# Substitutions in a minibinder against a Pricia DUF4062 protein

The target is a DUF4062 domain-containing protein from Pricia sp.

Target sequence: MQSNIRISAYFSHPIRGPKGKDATIKDMQLNNDIAILVSGMVKQALPVLDLYVPAVHDEYIIEAYFNKTHTEHDILEIDKIILARRDIMIIFAYKGVVSNGMQIETAHAKELGIPIFRFQSITGINALVENILNWYYIRQTSRNQDTCIS

Starting binder: MTKKEFIEIIEMMKPATANNIQQIKENGDDDDNKELIEKFRKIAKELREREERLIEQYKDEDDAEVSDEDLEELSSTYRRYLKYVEEIEKRQ

In silico complex, binder last:
């Protein structure tokens, strides 16, 4: 993998998780902690990724939820703007959970034609990396041919 | 998260953190960056010590879940570490 290659990615993960509106601040902090650690493993496994991980930037998001200074809709709209500028979307469906916010992000990515890659746990990271690299290789081959087929 | 998964995460992170520490030491004698590099060295030491302690604590554990407190301790330290890595990378 050449060091000049970069793949920008939006890392979608649970914040409220399966409890939804019943999630406590501690629940959200725990979900963000898991996302931080697992995204680190993904970055280590595929260093060419430039990951945006909401949990890494989350102090202000959790504070906004806790103090009700921003609606969930406001925060999700910002995340959708960030997603729209990324090459790919990665969905971390921890324990099989895809929250309402993650579903909205997924629908937005599909609307924009952004490739989506899903995994559920650390055991799925190798397959995730293989799928991303396969997509990248196909994209590189298509760009080298530079035909009217995009 | 199970204790086994937690240890696997820590073991995977250790080589990357060691490499980042080495790269920063090799590049880090610029007077403009002295304070930032010293703060990085402090958090990297804290992270390394936490990783070593947690591996020893859990090395023979089964599939029981890791405590929320240990998970938070590692993730918060790693998050602070990552912010310093990012800041140093911007200045290179």
């Amino acid at each position: 993998m050449q060091s000049n290659i970069r793949i920008s990615a939006y890392f979608s993960h649970p914040i409220r998780g399966p409890k939804g509106k019943d999630a406590t601040i501690k629940d959200m902090q725990l979900n963000n902690d898991i996302a931080i650690l697992v995204s680190g493993m993904v970055k280590q496994a595929l260093p060419v990724l430039d990951l945006y991980v909401p949990a890494v930037h989350d102090e202000y998001i959790i504070e906004a939820y806790f103090n009700k200074t921003h609606t969930e809709h406001d925060i999700l709209e910002i995340d959708k703007i960030i997603l729209a500028r990324r090459d790919i979307m990665i969905i971390f469906a921890y324990k099989g959970v895809v929250s309402n916010g993650m579903q909205i992000e997924t629908a937005h990515a599909k609307e924009l034609g952004i490739p989506i890659f899903r995994f559920q746990s650390i055991t799925g990271i190798n397959a995730l990396v293989e799928n991303i690299l396969n997509w990248y290789y196909i994209r590189q081959t298509s760009r080298n041919q530079d035909t009217c087929i995009s | 998260m199970t204790k086994k998964e937690f240890i696997e995460i820590i073991e995977m992170m250790k080589p990357a953190t060691a490499n980042n520490i080495q790269q920063i030491k090799e590049n880090g004698d610029d007077d403009d960056n002295k304070e930032l590099i010293e703060k990085f060295r402090k958090i990297a030491k804290e992270l390394r010590e936490r990783e070593e302690r947690l591996i020893e604590q859990y090395k023979d554990e089964d599939d029981a879940e890791v405590s929320d407190e240990d998970l938070e301790e590692l993730s918060s330290t790693y998050r602070r570490y990552l912010k310093y890595v990012e800041e140093i990378e911007k200045r290179q």

All structures and binding changes described here are computed predictions, not laboratory measurements.

## M1->W

Q: What does M1->W do in the binder's N-terminal loop?

A: It is predicted to be strongly deleterious. In the starting design, which serves as the parent, the M1 backbone hydrogen-bonds to target Y94. The mutant has no reliable docking position, perhaps because the bulky indole fits poorly here. M1 stays.

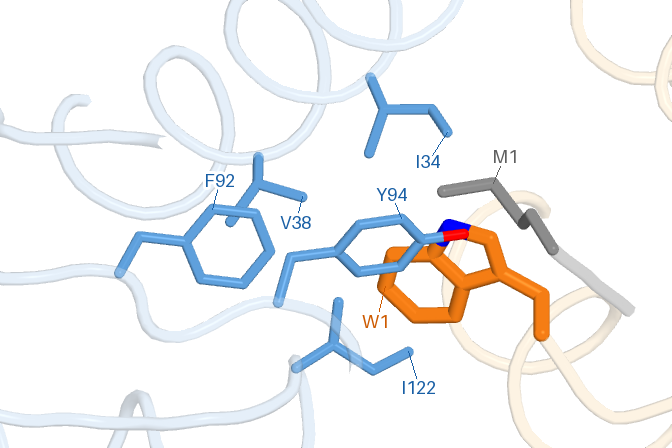
M1->W near target I34, V38 and Y94, with the old side chain gray, the new one orange and target residues blue. Dashes in these pictures mark polar contacts in a single prediction; the discussion ignores those that don't recur across predictions.

## A16->T/Y78->W

Q: How does the binder respond to A16->T/Y78->W, in helices 1 and 3?

A: It is predicted to bind more weakly, so neither substitution is kept. In the parent, A16 grazes target Q44, and Y78 lightly touches target I36, L37 and G40. The mutant cannot be placed with confidence, and either larger side chain could be responsible.

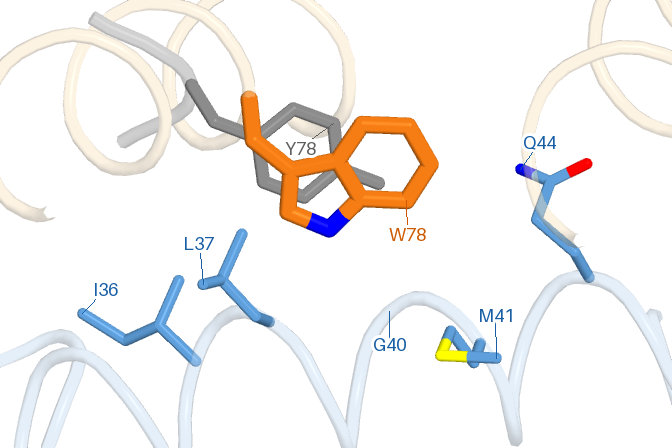
Y78->W beside target I36, L37, G40, M41 and Q44.

## M1->N

Q: What follows from M1->N, which puts a small polar residue at the binder's N-terminus?

A: Much weaker binding is predicted, and M1 is retained. The bound arrangement becomes uncertain. Asparagine could in principle keep the backbone bond to target Y94, so this result and the tryptophan one suggest that methionine's flexible, nonpolar side chain matters.

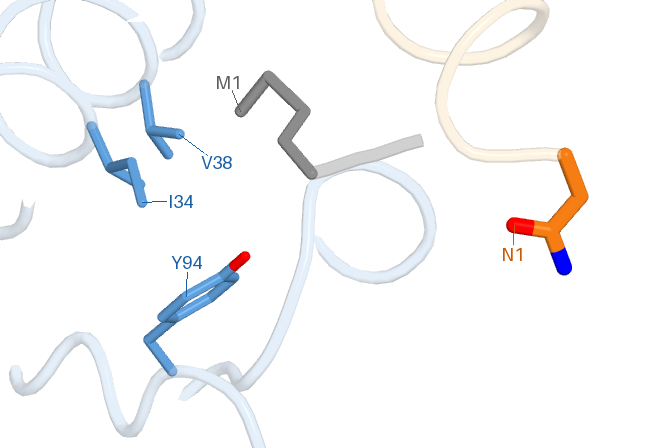
M1->N, overlaid on the parent's pose, near target I34, V38 and Y94.

## L71->F

Q: How does L71->F fare in binder helix 3?

A: It is predicted to be very harmful and is dropped. L71 rests against L30 and I34 on a target helix, whereas the mutant finds no convincing pose. Phenylalanine is also hydrophobic, so its broad, rigid ring is the likely difficulty.

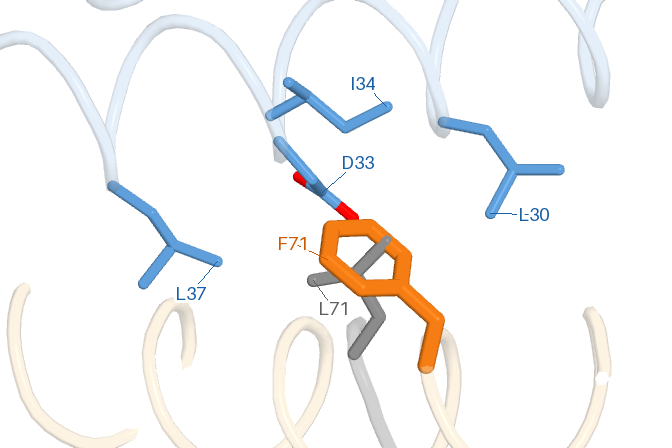
L71->F facing target L30, D33, I34 and L37.

## L71->K

Q: What if the same binder position takes a charge, as in L71->K?

A: This mutant is predicted to bind far more weakly, and its placement is unreliable. Lysine would bring a charge against nonpolar target L30 and I34, which is probably costly. The parent keeps L71.

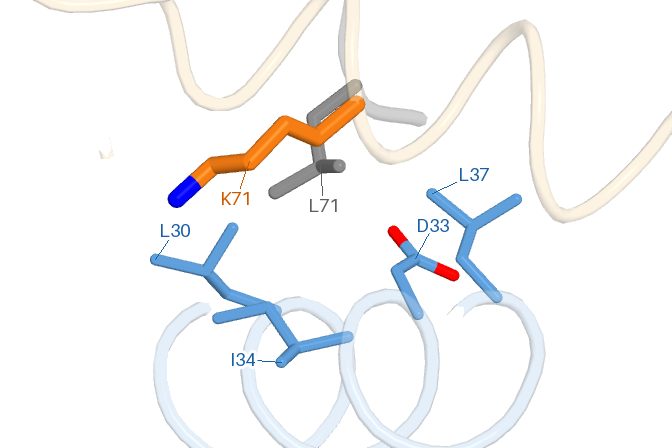
L71->K, superposed on the parent's pose, with target L30, D33, I34 and L37.

## E72->R

Q: What is the effect of the charge reversal E72->R in binder helix 3?

A: It is predicted to be beneficial. E72 only brushes target D33, a like charge. R72 forms a salt bridge with D33, lies against it and target Q29, and hydrogen-bonds to the Q29 backbone. These gains appear to outweigh the lost contact between binder D68 and target L30. The mutant becomes the parent.

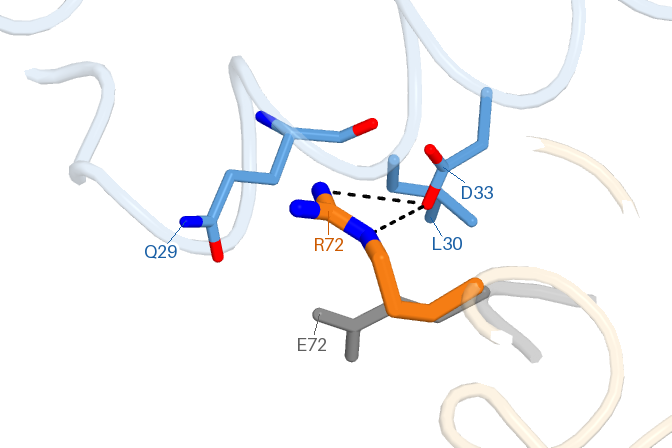
E72->R alongside target Q29, L30 and D33.

## M13->A

Q: What happens when M13->A shortens a side chain in binder helix 1?

A: The prediction is strongly deleterious. In the parent, M13 leans on target L37. Alanine probably cannot reach that far and leaves a hydrophobic gap, and no dependable complex emerges. M13 remains.

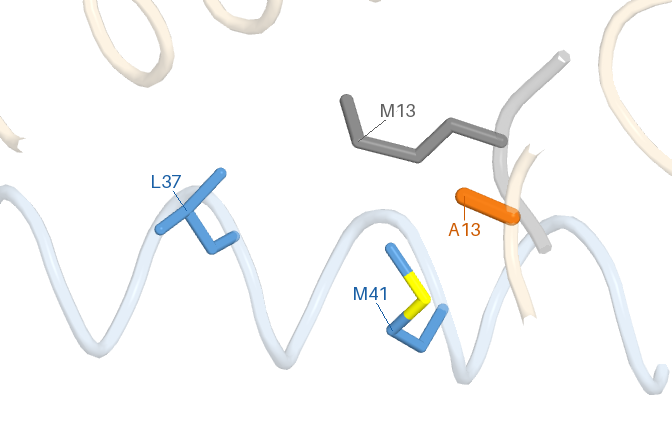
M13->A opposite target L37 and M41.

## E89->K

Q: How does E89->K, late in binder helix 3, affect the design?

A: Tighter binding is predicted, and K89 joins R72 in the parent. Neither E89 nor K89 touches the target consistently, so the effect seems indirect. Elsewhere, binder L71 picks up target L30, and binder R79 gains a hydrogen bond to the backbone of target V56. Binder S75 loses target I36, while binder R79 and K83 lose salt bridges to target E59. These mixed shifts give no clear explanation.

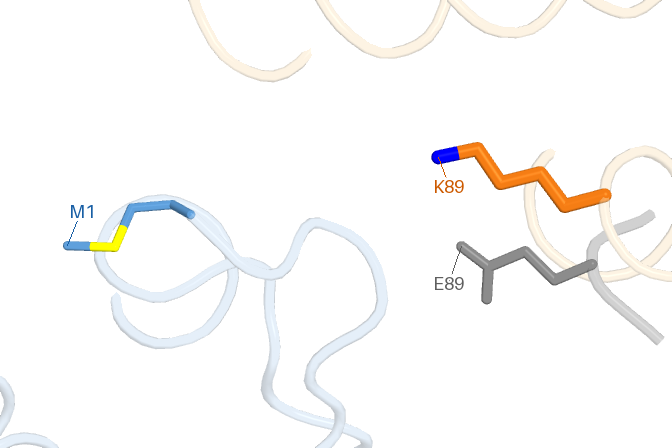
E89->K shown with the target's own M1.

## L71->I/S75->M

Q: What results from L71->I/S75->M, both in binder helix 3?

A: The pair is predicted to be very harmful and is discarded. I71 still meets target L30 and I34 but no longer D33. M75 contacts target D33, I36 and L37 but lacks serine's hydrogen bond to D33. Binder R72 also loses its packing and salt bridge with D33, and binder A16 leaves target Q44.

New contacts do not compensate: binder M1 bonds to target Y94, binder M12 meets target Q44, and binder R79 pairs with target D33. Disruption around D33 is a plausible cause, though neither substitution can be singled out.

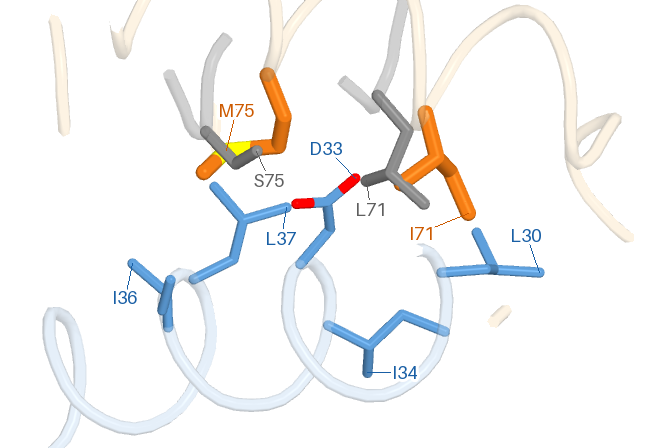
L71->I/S75->M against target L30, D33, I34, I36 and L37.

## R72->K

Q: How does lysine compare with arginine in the binder mutant R72->K?

A: Binding is predicted to be much weaker, so R72 stays. K72 hardly reaches target D33, giving up the salt bridge and the packing against D33 and target Q29. Binder R79 also loses its bond to the target V56 backbone. Positive charge alone seems insufficient without arginine's reach and broad guanidinium group.

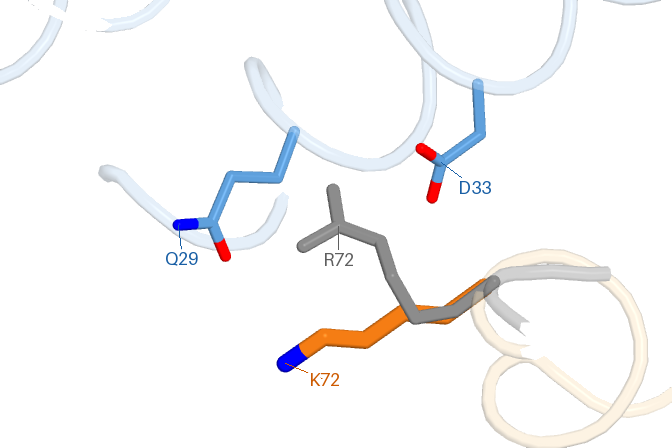
R72->K next to target Q29 and D33.

## F6->Y

Q: What does the added hydroxyl of F6->Y do in binder helix 1?

A: It is predicted to be highly deleterious, and F6 is kept. Either ring merely skims target L37, and the mutant gains a hydrogen bond from the binder M1 backbone to target Y94. The contacts do not explain the loss.

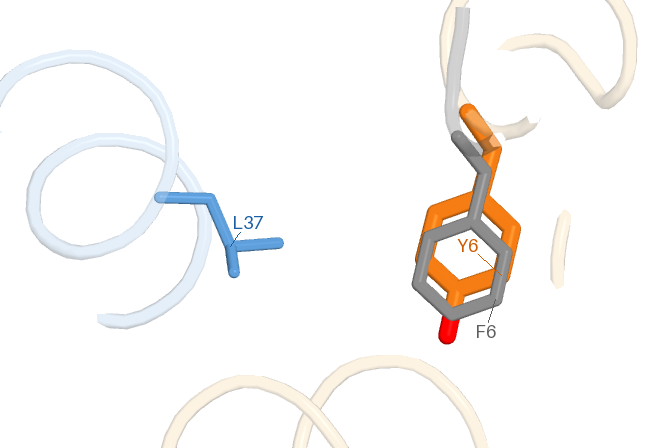
F6->Y near target L37.

## A16->L

Q: What comes of enlarging a binder helix 1 residue with A16->L?

A: The mutant is predicted to bind more weakly. L16 keeps alanine's contact with target Q44 and adds target M41. Hydrogen bonds also appear from binder N20 to target Q44 and from binder Y78 to the target G40 backbone. The added contacts leave the decline unexplained, and A16 remains.

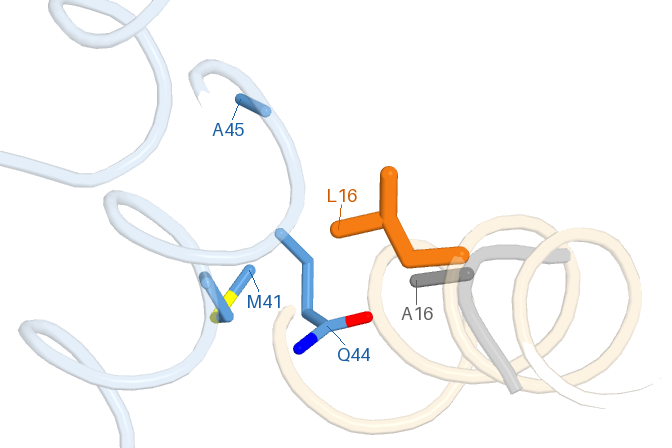
A16->L near target M41, Q44 and A45, with the parent overlaid on the mutant's pose.

## I9->V

Q: Where does I9->V, in helix 1, leave the binder?

A: The substitution is predicted to be harmful and is not adopted. Like isoleucine, valine touches target L37, M41 and I122. Being a carbon smaller, it probably fills this hydrophobic patch less completely.

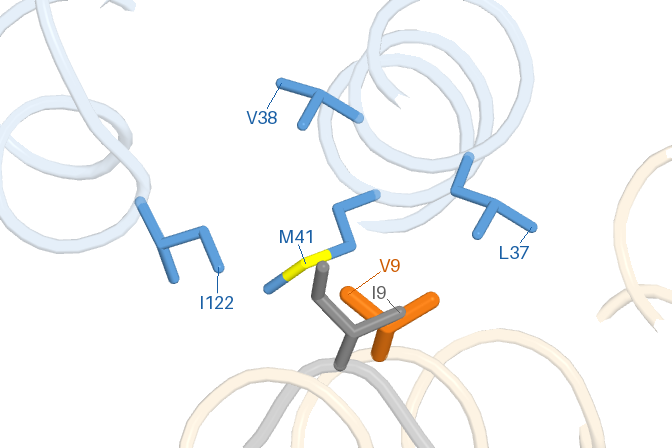
I9->V among target L37, V38, M41 and I122.

## I9->K

Q: How does I9->K behave at that binder position?

A: Far weaker binding is predicted, with no trustworthy pose. Burying a charge among target L37, M41 and I122 is likely to be unfavorable. The parent retains I9.

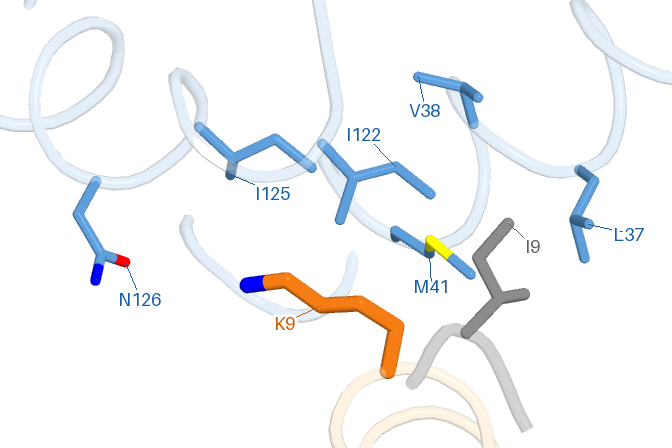
I9->K with target L37, M41, I122, I125 and N126.

## L71->F with R72 and K89 present

Q: What does L71->F do now that the parent carries R72 and K89?

A: It is again predicted to be strongly deleterious, and L71 stays. Leucine here sits against target L30, D33 and I34, while the mutant cannot be reliably positioned. The ring appears to suit this parent no better than the starting design.

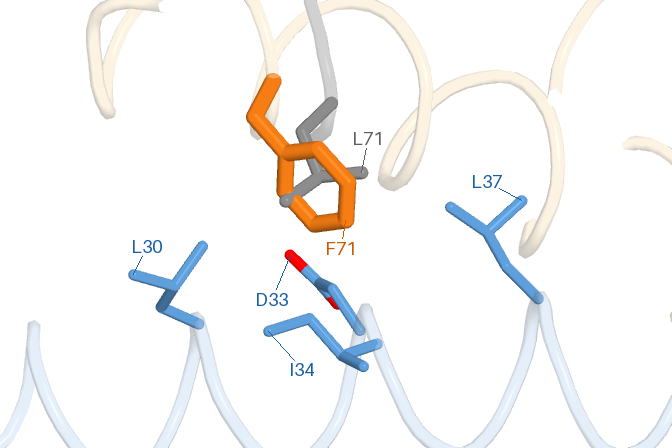
L71->F beside target L30, D33, I34 and L37.

## K42->A/L82->Q

Q: What is the outcome of K42->A/L82->Q, in binder helices 2 and 3?

A: The pair is predicted to be helpful, and both substitutions are carried forward. Neither position makes a lasting target contact before or after, but binder E5 gains a hydrogen bond to target Y94. The benefit is presumably indirect and cannot be assigned to either substitution alone.

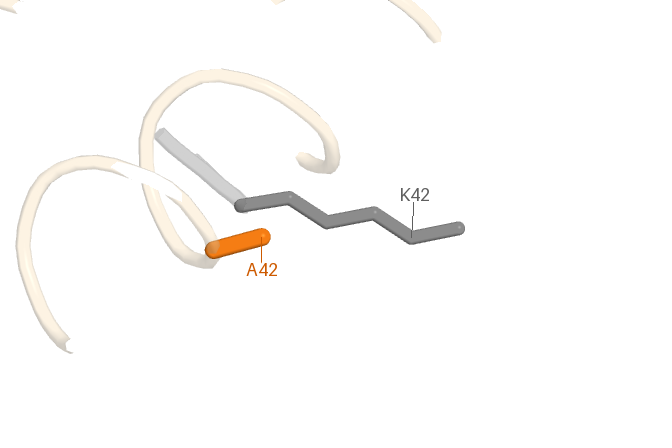
K42->A, with no target residue near enough to be drawn.

## What this target wants from a binder

The best design carries K42->A/E72->R/L82->Q/E89->K. Its interface is modelled with confidence, and it is predicted to bind much more tightly than the starting binder.

Final binder: MTKKEFIEIIEMMKPATANNIQQIKENGDDDDNKELIEKFRAIAKELREREERLIEQYKDEDDAEVSDEDLRELSSTYRRYQKYVEEIKKRQ

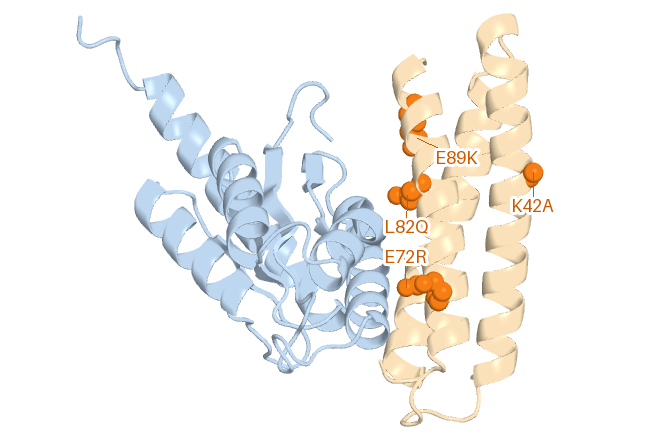
The whole final complex, with the target pale blue, the binder pale orange and the side chains of K42->A/E72->R/L82->Q/E89->K as orange spheres.

The predictions favor closely fitted nonpolar side chains over the target's hydrophobic surface. In binder helix 1, I9, M12 and M13 together cover target L37, M41 and I122, while a small A16 suits the spot beside target Q44. In binder helix 3, L71 meets target L30 and I34, L74 meets target L37, and Y78 lies over target L37, G40 and M41. Binder M1, against target I34, and binder F6 are also preferred to the alternatives tried.

Around this patch, the predictions favor specific polar partners. Target D33 takes a salt bridge from binder R72 and a hydrogen bond from binder S75. Binder R79 engages target D58 and the V56 backbone, and binder E5 bonds to target Y94, although neither binder position is varied here.

The predictions argue against lysine at binder positions 9, 71 and 72, against shrinking I9 or M13, and against leucine at 16 or phenylalanine at 71. Neither a conservative substitution nor an added contact guarantees tighter predicted binding.